The target was a Paenibacillus protein containing an SLH (S-layer homology) domain. The binder, a 66-residue miniprotein, was modelled against a site of helices and loops, where a hydrophobic patch lay among polar and charged side chains.

Target sequence: MHVKKLIITTSMALLLCSASLHSAMAFDDVNNAQGQVIQELQQQGVLSGIDGNHFAPEKDLSYAQAVTMLVNAFDLNLDTIRFIKMPVPTDMYKNAKDDAWYADALVNSYYNDVKLPQDVHPGAAITREEFAGLLMKTLESKGNFPMIKLEPVTIKDNNQLKPELQGAVQRMLHYQIAELNGDGTFHPQSAITRWDAAQWLAHSLKLMEQKGTTNADQTS

Starting binder sequence: ERERRRRRLEEYRAEYAELLPHLPPAERRRAARRNPFSEAHLDDPDFDPFFAGFGIGSLRRRIRRR

The two are predicted to dock like this:
């Protein structure tokens, strides 16, 4: 009788207990629904090691924070690309800093076709429409999304939305990644909050799982 | 405030470092050089350990997929 089989079973049980313990932590400035979304991100392995600190759900998100979130959540890497010289952020973005905490994220996103304006200030607040554009570009690059025959959602403030981002926002609303405000507006030029960014990310990751699950369950 | 950020930074830096040995050697060296939890980042107003925590999650997923 091999002891290896028993050891493997015990290790699996311990791993599950550890994951459950981490997911019990909460922030003191979020409500229960927000805490559940953050917990889902932790369970997916996107976040870890975060405990009872402030989440600051209404704080603005910077471009650097947005890109870092996307690069890490979707595993945007450089494994399939060989460089003669490894790029640095200032090769693409004149206002970036090559030794900043976000340096790898800016390089990785650029070479995964998730690009910021060349003149971006990485510490500046990203808008809702800009984040929507980056999120949808990233999400749709990671899988084969079927063409959607959209009945256009009426967006009251569509005239404030950049024409090149209208398709991304429409698809995002159709996928239920985001919802319009109660008054039918999107507020495309407003800074996105940390909470909205986290929520849209969590919905996007669920959609990826559902698309994979749906494909596997559909037997034709 | 600054001291609380330093303690959180040190905790995340240690967690990040504990994951490195589980990466292939080439990836390990690159990840070690680019540890996002450097003490030099304490004064950066858009650095937040919460967002750097996405980096730890990404490493855990790469290790698990191996």
């Amino acid at each position: 009788m091999h002891v290896k089989k028993l050891i493997i079973t015990t290790s699996m049980a311990l791993l599950l207990c550890s994951a459950s313990l981490h997911s019990a932590m909460a922030f003191d400035d979020v409500n229960n629904a927000q805490g559940q979304v953050i917990q889902e991100l932790q369970q997916q392995g996107v976040l870890s090691g975060i405990d009872g600190n402030h989440f600051a759900p209404e704080k603005d998100l910077s471009y650097a924070q947005a890109v870092t979130m996307l690069v890490n959540a979707f595993d945007l890497n450089l494994d399939t690309i060989r460089f003669i010289k490894m790029p640095v952020p200032t090769d693409m973005y004149k206002n970036a800093k090559d030794d900043a905490w976000y340096a790898d994220a800016l390089v990785n996103s650029y070479y995964n076709d998730v690009k910021l304006p060349q003149d971006v200030h990485p510490g500046a607040a990203i808008t809702r429409e800009e984040f929507a554009g980056l999120l949808m570009k990233t999400l749709e690059s990671k899988g084969n999304f079927p063409m959607i025959k959209l009945e256009p959602v009426t967006i009251k403030d569509n005239n404030q939305l950049k024409p090149e981002l209208q398709g991304a926002v429409q698809r995002m609303l159709h996928y239920q990644i985001a919802e319009l405000n109660g008054d039918g507006t999107f507020h495309p030029q407003s800074a996105i909050t940390r909470w909205d960014a986290a929520q849209w990310l969590a919905h996007s990751l669920k959609l990826m799982e559902q698309k994979g699950t749906t494909n596997a369950d559909q037997t034709s | 405030e600054r001291e609380r950020r330093r303690r959180r930074l040190e905790e995340y830096r240690a967690e990040y470092a504990e994951l490195l040995p589980h990466l292939p050697p080439a990836e390990r060296r690159r990840a070690a050089r680019r540890n996002p939890f450097s003490e030099a980042h304490l004064d950066d107003p858009d650095f937040d350990p919460f967002f750097a925590g996405f980096g730890i999650g990404s490493l855990r997923r790469r290790i698990r997929r191996r």

Every structure and every change in binding described here was computed, not measured.

In the starting model, binder helix 4 laid F50, F51 and F54 against the patch, which included target L47, L61 and M69. Binder helix 1 reached the target loop around G49 and D51, while the binder residues just before helix 4 gathered around target W101. Each trial began from the best design so far, called the current lead.

## Trial 1: F51H

Binder F51, in helix 4, rested against target L61, Q65, M69 and R194. Compared with the current lead, the binder carrying F51H showed a predicted loss of affinity and was dropped. The variant could not be placed reliably on the target. Histidine's smaller, more polar ring was probably a poor substitute beside leucine and methionine.

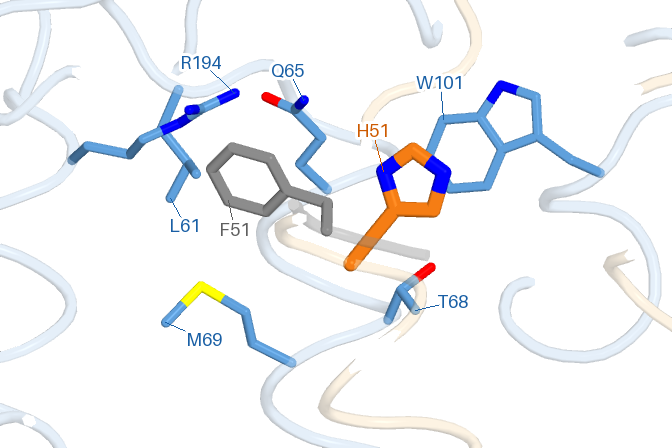
Binder F51H near target L61, Q65, M69 and R194, with the old side chain gray, the new one orange and target residues blue. In every panel, a dashed line is a polar contact in that particular model; the text goes by what most predictions agree on, which may be fewer bonds.

## Trial 2: F50L/G55R

In binder helix 4, F50 touched target F27, L47, I50 and F55, while G55 only grazed target N72. The F50L/G55R variant was predicted to bind more strongly than the current lead and replaced it.

Binder L50 kept most of the ring's partners, exchanging target I50 for R194. Binder R55 settled against target N72, which binder F54 no longer touched. Leucine may have fitted the patch better, or arginine may have added useful surface, but their contributions were not separated.

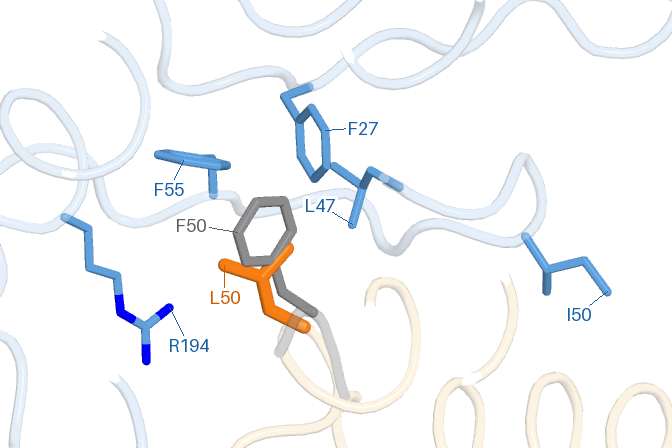
Binder F50L among target F27, L47, I50, F55 and R194.

## Trial 3: F54Y

Binder F54, in helix 4, nestled among target V46, L47, M69 and L201. The model indicated that F54Y weakened the interface, so it was not kept. The binder shifted, Y54 moved to target T68, V71, N72 and A105, and the backbone hydrogen bond between binder G53 and target S48 was lost. Burying a hydroxyl without a partner is costly, which may explain why the ring left its hydrophobic pocket.

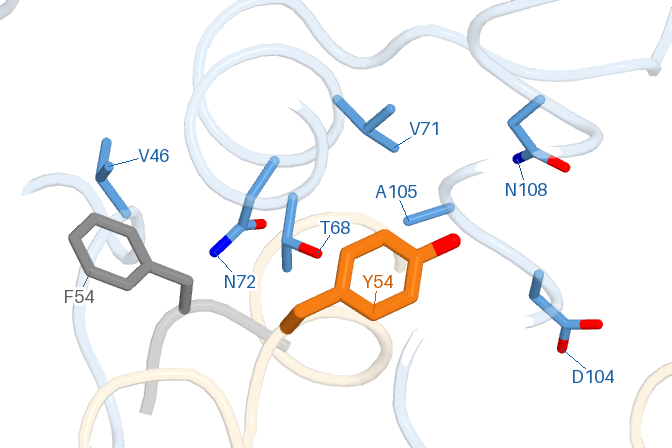
Binder F54Y with target T68, V71, N72 and A105.

## Trial 4: F54L/R55Q

Binder F54 occupied that same pocket, and its neighbour R55 lay against target N72. The F54L/R55Q variant was a weaker predicted binder than the current lead and was discarded. Binder Q55 still touched target N72, but L54 reached only target L47, M69 and N72, and the binder shifted. Leucine may have underfilled the pocket, although losing the arginine could also have mattered.

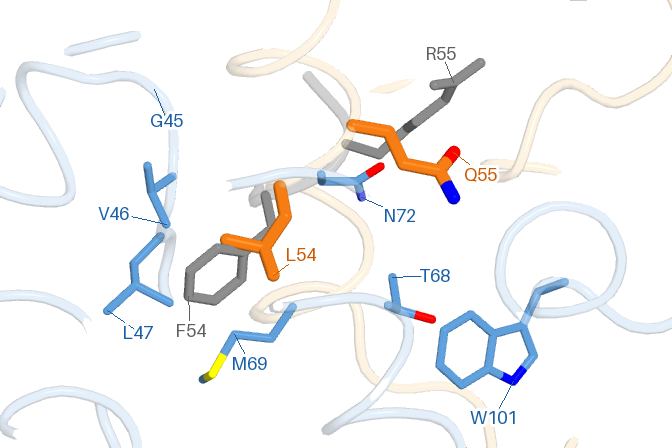
Binder F54L/R55Q beside target V46, L47, M69 and N72.

## Trial 5: E11R/F54V

Binder E11, in helix 1, merely brushed target I50, whereas binder F54 sat in the pocket lined by target V46 and L201. With E11R/F54V, the modelled complex seemed far more loosely bound, and the current lead stayed. No dependable arrangement emerged. Valine is short and favors helices poorly, making it a plausible cause, but the charge reversal at position 11 could not be excluded.

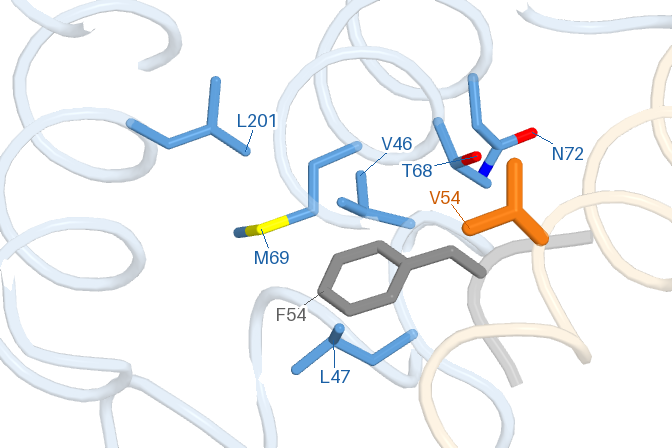
Binder F54V with target V46, L47, M69 and L201.

## Trial 6: Y12F

Binder Y12, in helix 1, leaned on target I50. Relative to the current lead, the binder carrying Y12F lost predicted affinity and was set aside. F12 scarcely reached target S48, the binder moved, and its F54 lost target V46 and L47. The hydroxyl may have helped position helix 1, though Y12 showed no hydrogen bond to the target in the current lead to confirm this.

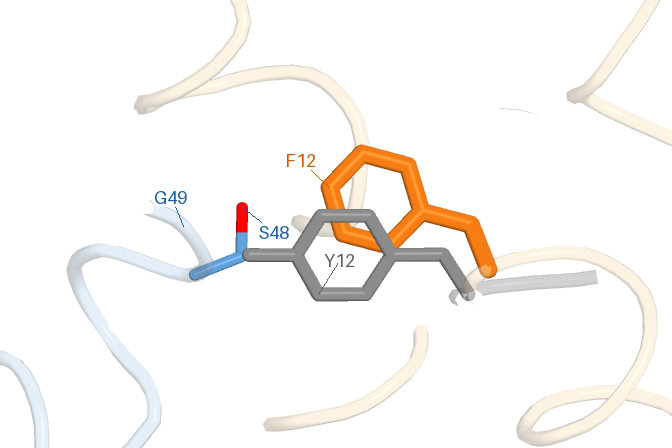
Binder Y12F near target S48 and G49, with the old binder overlaid on the new pose.

## Trial 7: R65Y

Binder R65, near the end of helix 4, formed a salt bridge with target D75. The R65Y variant was predicted to bind about as strongly as the current lead and was not adopted. Y65 made no lasting target contact, while binder D46 gained contacts with target Q65. Exposed salt bridges often contribute little because water competes for both charges, and this one appeared dispensable.

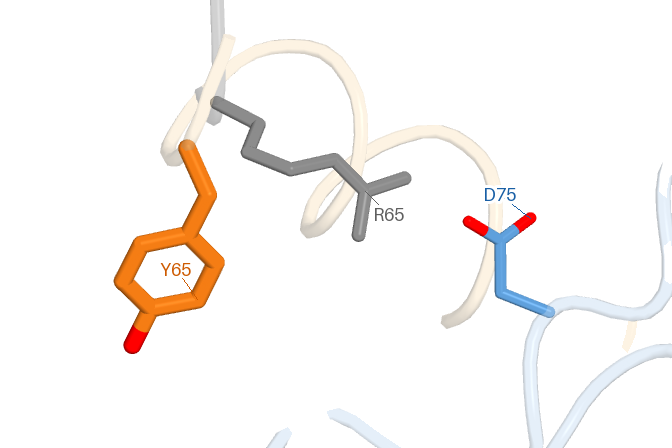
Binder R65Y beside target D75.

## Trial 8: S58R

Binder S58, midway along helix 4, touched target N72. According to the model, S58R strengthened the interface, and it was carried forward.

R58 retained that contact, formed salt bridges with target D75 and D104, and hydrogen-bonded to the backbone of target L76. Binder R55 also gained a salt bridge with target D104. The long, positive side chain probably helped by reaching an acidic region that serine could not.

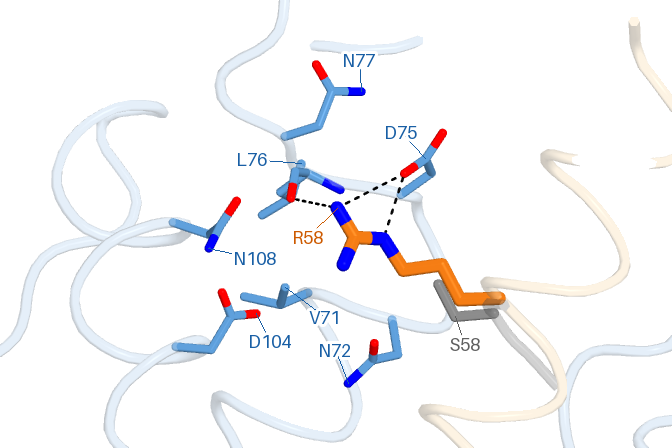
Binder S58R with target N72, D75, L76 and D104.

## Trial 9: E15S/R64Q

Binder E15, in helix 1, skimmed target L21 and S48, and binder R64, in helix 4, lightly met target Q44. The E15S/R64Q variant was computed to be a weaker binder than the current lead and was rejected. Neither new residue held a steady contact with the target. The contacts did not explain the loss or single out either mutation.

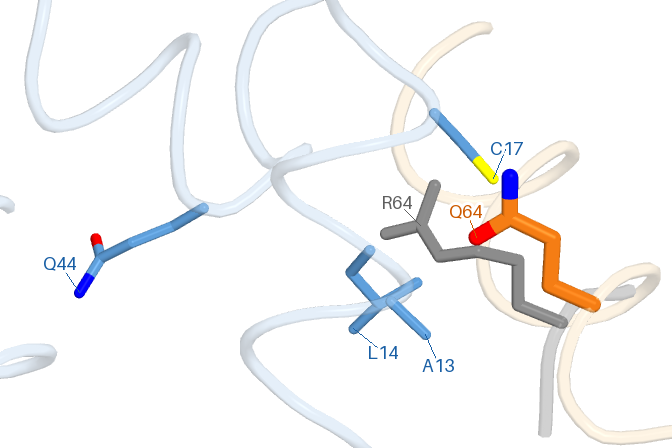
Binder R64Q near target A13, L14, C17 and Q44.

## Trial 10: R55N/R61M

In helix 4, binder R55 touched target N72 and paired with target D104, while binder R61 hydrogen-bonded to the backbone of target G45, N72 and A73. With R55N/R61M, the predicted complex seemed much more loosely bound, and neither mutation was kept.

The variant's placement was uncertain. Asparagine cannot form a salt bridge, and methionine's side chain cannot donate hydrogen bonds to backbone carbonyls, so either mutation could have removed an anchor.

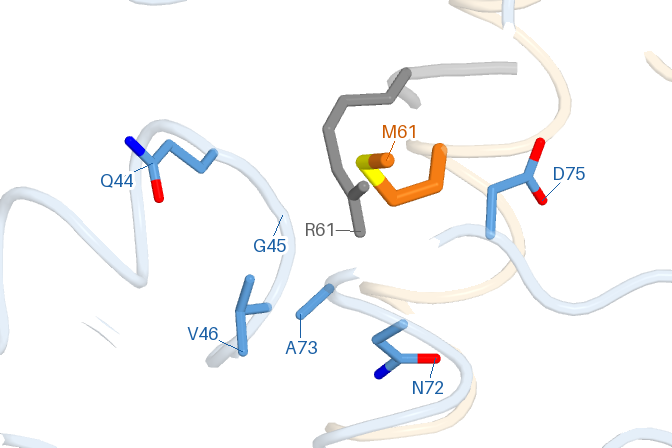
Binder R61M with target G45, N72 and A73.

## Trial 11: R8L

Binder R8, in helix 1, made a salt bridge with target D51. In comparison with the current lead, the binder carrying R8L showed a gain in predicted affinity and took its place. L8 tucked against target I50 and N53, and binder Y12 gained a hydrogen bond to target N53. Close packing on this loop was apparently worth more than the charge pair.

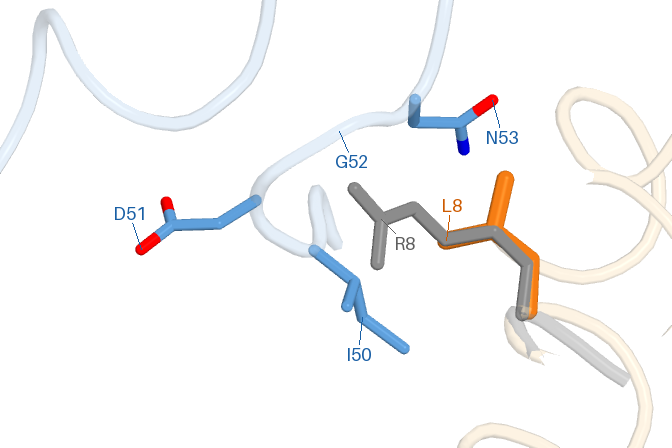
Binder R8L beside target I50, D51, G52 and N53.

## Trial 12: G53A

Binder G53, in helix 4, shared a backbone hydrogen bond with target S48. In the model, the G53A variant seemed to bind about as strongly as the current lead, which was retained. A53 preserved the bond. Binder R60 gained a hydrogen bond to target S48, while binder L8 and L50 each lost some packing. There seemed to be room for a methyl group, but no net benefit.

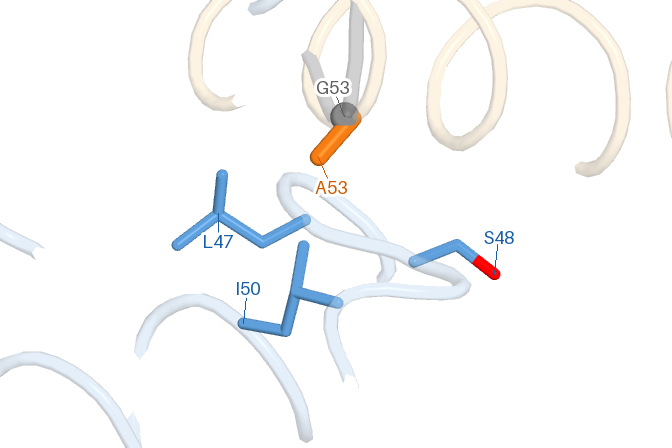
Binder G53A near target L47, S48 and I50.

## Trial 13: G57M

Binder G57, in helix 4, faced target G45, V46 and S48 with little contact. The model indicated that G57M greatly weakened the interface, and glycine stayed. M57 pressed against target G45, L47 and S48, but binder R4, L8 and E11 lost their respective contacts with target H54, N53 and I50. The added bulk probably disturbed the close approach that let helix 1 reach the target loop.

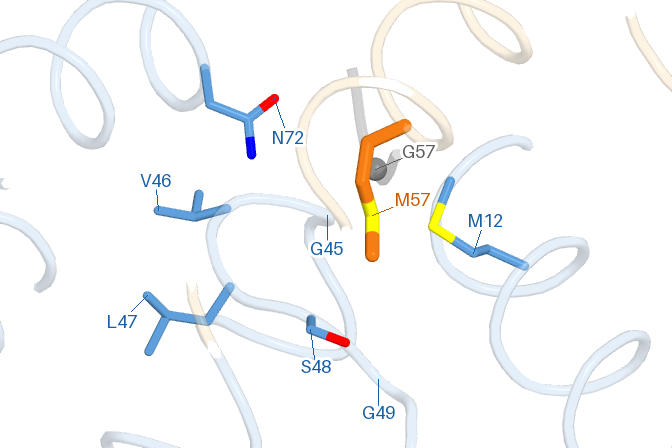
Binder G57M with target G45, V46, L47 and S48.

## Trial 14: F51Q

Binder F51 now lay against target L61, Q65 and R194. The F51Q variant was predicted to be a far weaker binder than the current lead and was dropped. Q51 touched target Q65, T68 and W101, leaving L61 and R194, and binder D46 lost its hydrogen bonds to target S62 and Q65. A flexible amide apparently could neither replace the ring's packing nor support the neighbouring loop.

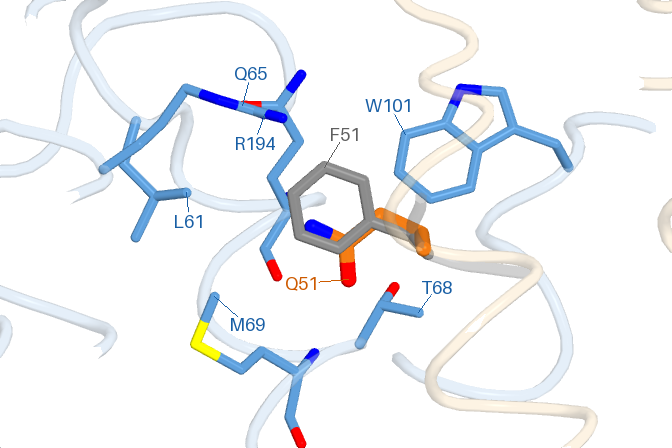
Binder F51Q among target L61, Q65, T68, W101 and R194.

## Trial 15: F51N

The same binder ring, lying on target L61, Q65 and R194, was replaced by a shorter amide. With F51N, the computed complex seemed far more loosely bound, leaving the current lead in place. N51 hydrogen-bonded to the backbone of target Q65 and touched target T68, but binder D46 again lost hydrogen bonds. As with histidine and glutamine, the likely cost was lost hydrophobic surface, which a new hydrogen bond did not repay.

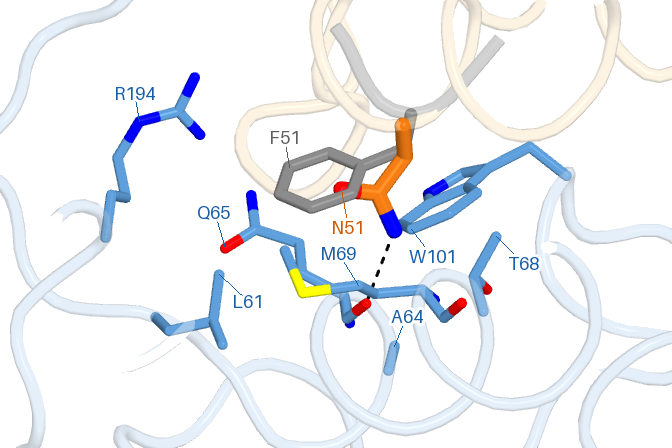
Binder F51N with target L61, Q65, T68 and R194.

## Trial 16: P49D/R55P

Binder P49, at the start of helix 4, grazed target N53, and binder R55 formed a salt bridge with target D104. Against the current lead, the binder carrying P49D/R55P showed a large predicted loss of affinity and was discarded. Its position could not be established. Proline within a helix breaks backbone hydrogen bonding, so R55P may have distorted helix 4 as well as removing a charge, but P49D could have contributed.

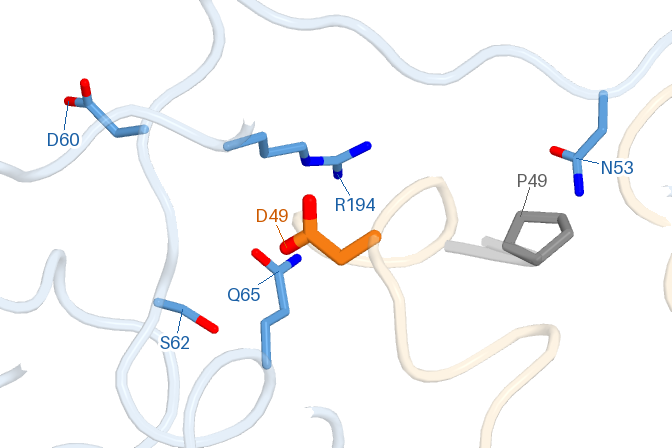
Binder P49D near target N53, D60, S62, Q65 and R194, with the variant overlaid on the earlier design's pose.

## The resulting design

The best design came from trial 11 and carried R8L/F50L/G55R/S58R. It was predicted to bind far better than the starting binder, with a confidently modelled interface.

Final binder sequence: ERERRRRLLEEYRAEYAELLPHLPPAERRRAARRNPFSEAHLDDPDFDPLFAGFRIGRLRRRIRRR

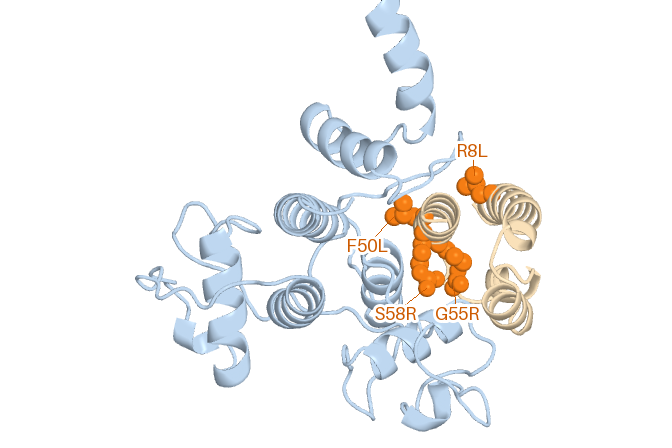
The whole final complex, with the target pale blue, the binder pale orange and the side chains changed by R8L/F50L/G55R/S58R as orange spheres.

## What the target wanted from a binder

The predictions favored a hydrophobic core on binder helix 4: phenylalanine at 51 against target L61, Q65 and R194, and phenylalanine at 54 among target V46, L47, M69 and L201. Leucine suited binder position 50, though it was introduced only together with G55R.

Around that core, they favored binder arginines at 58 and 55, facing target D75 and D104, and probably at 61, facing the target backbone. Of these, only position 58 was tested alone. On binder helix 1, leucine at 8 and tyrosine at 12 suited the target loop around I50 and N53. Binder position 53 tolerated alanine, and 65 did not need its charge.

The predictions disfavored polar replacements at binder position 51, tyrosine at 54 and bulk at 57. Smaller side chains at 54 and proline within helix 4 also looked worth avoiding, although that evidence came only from paired mutations.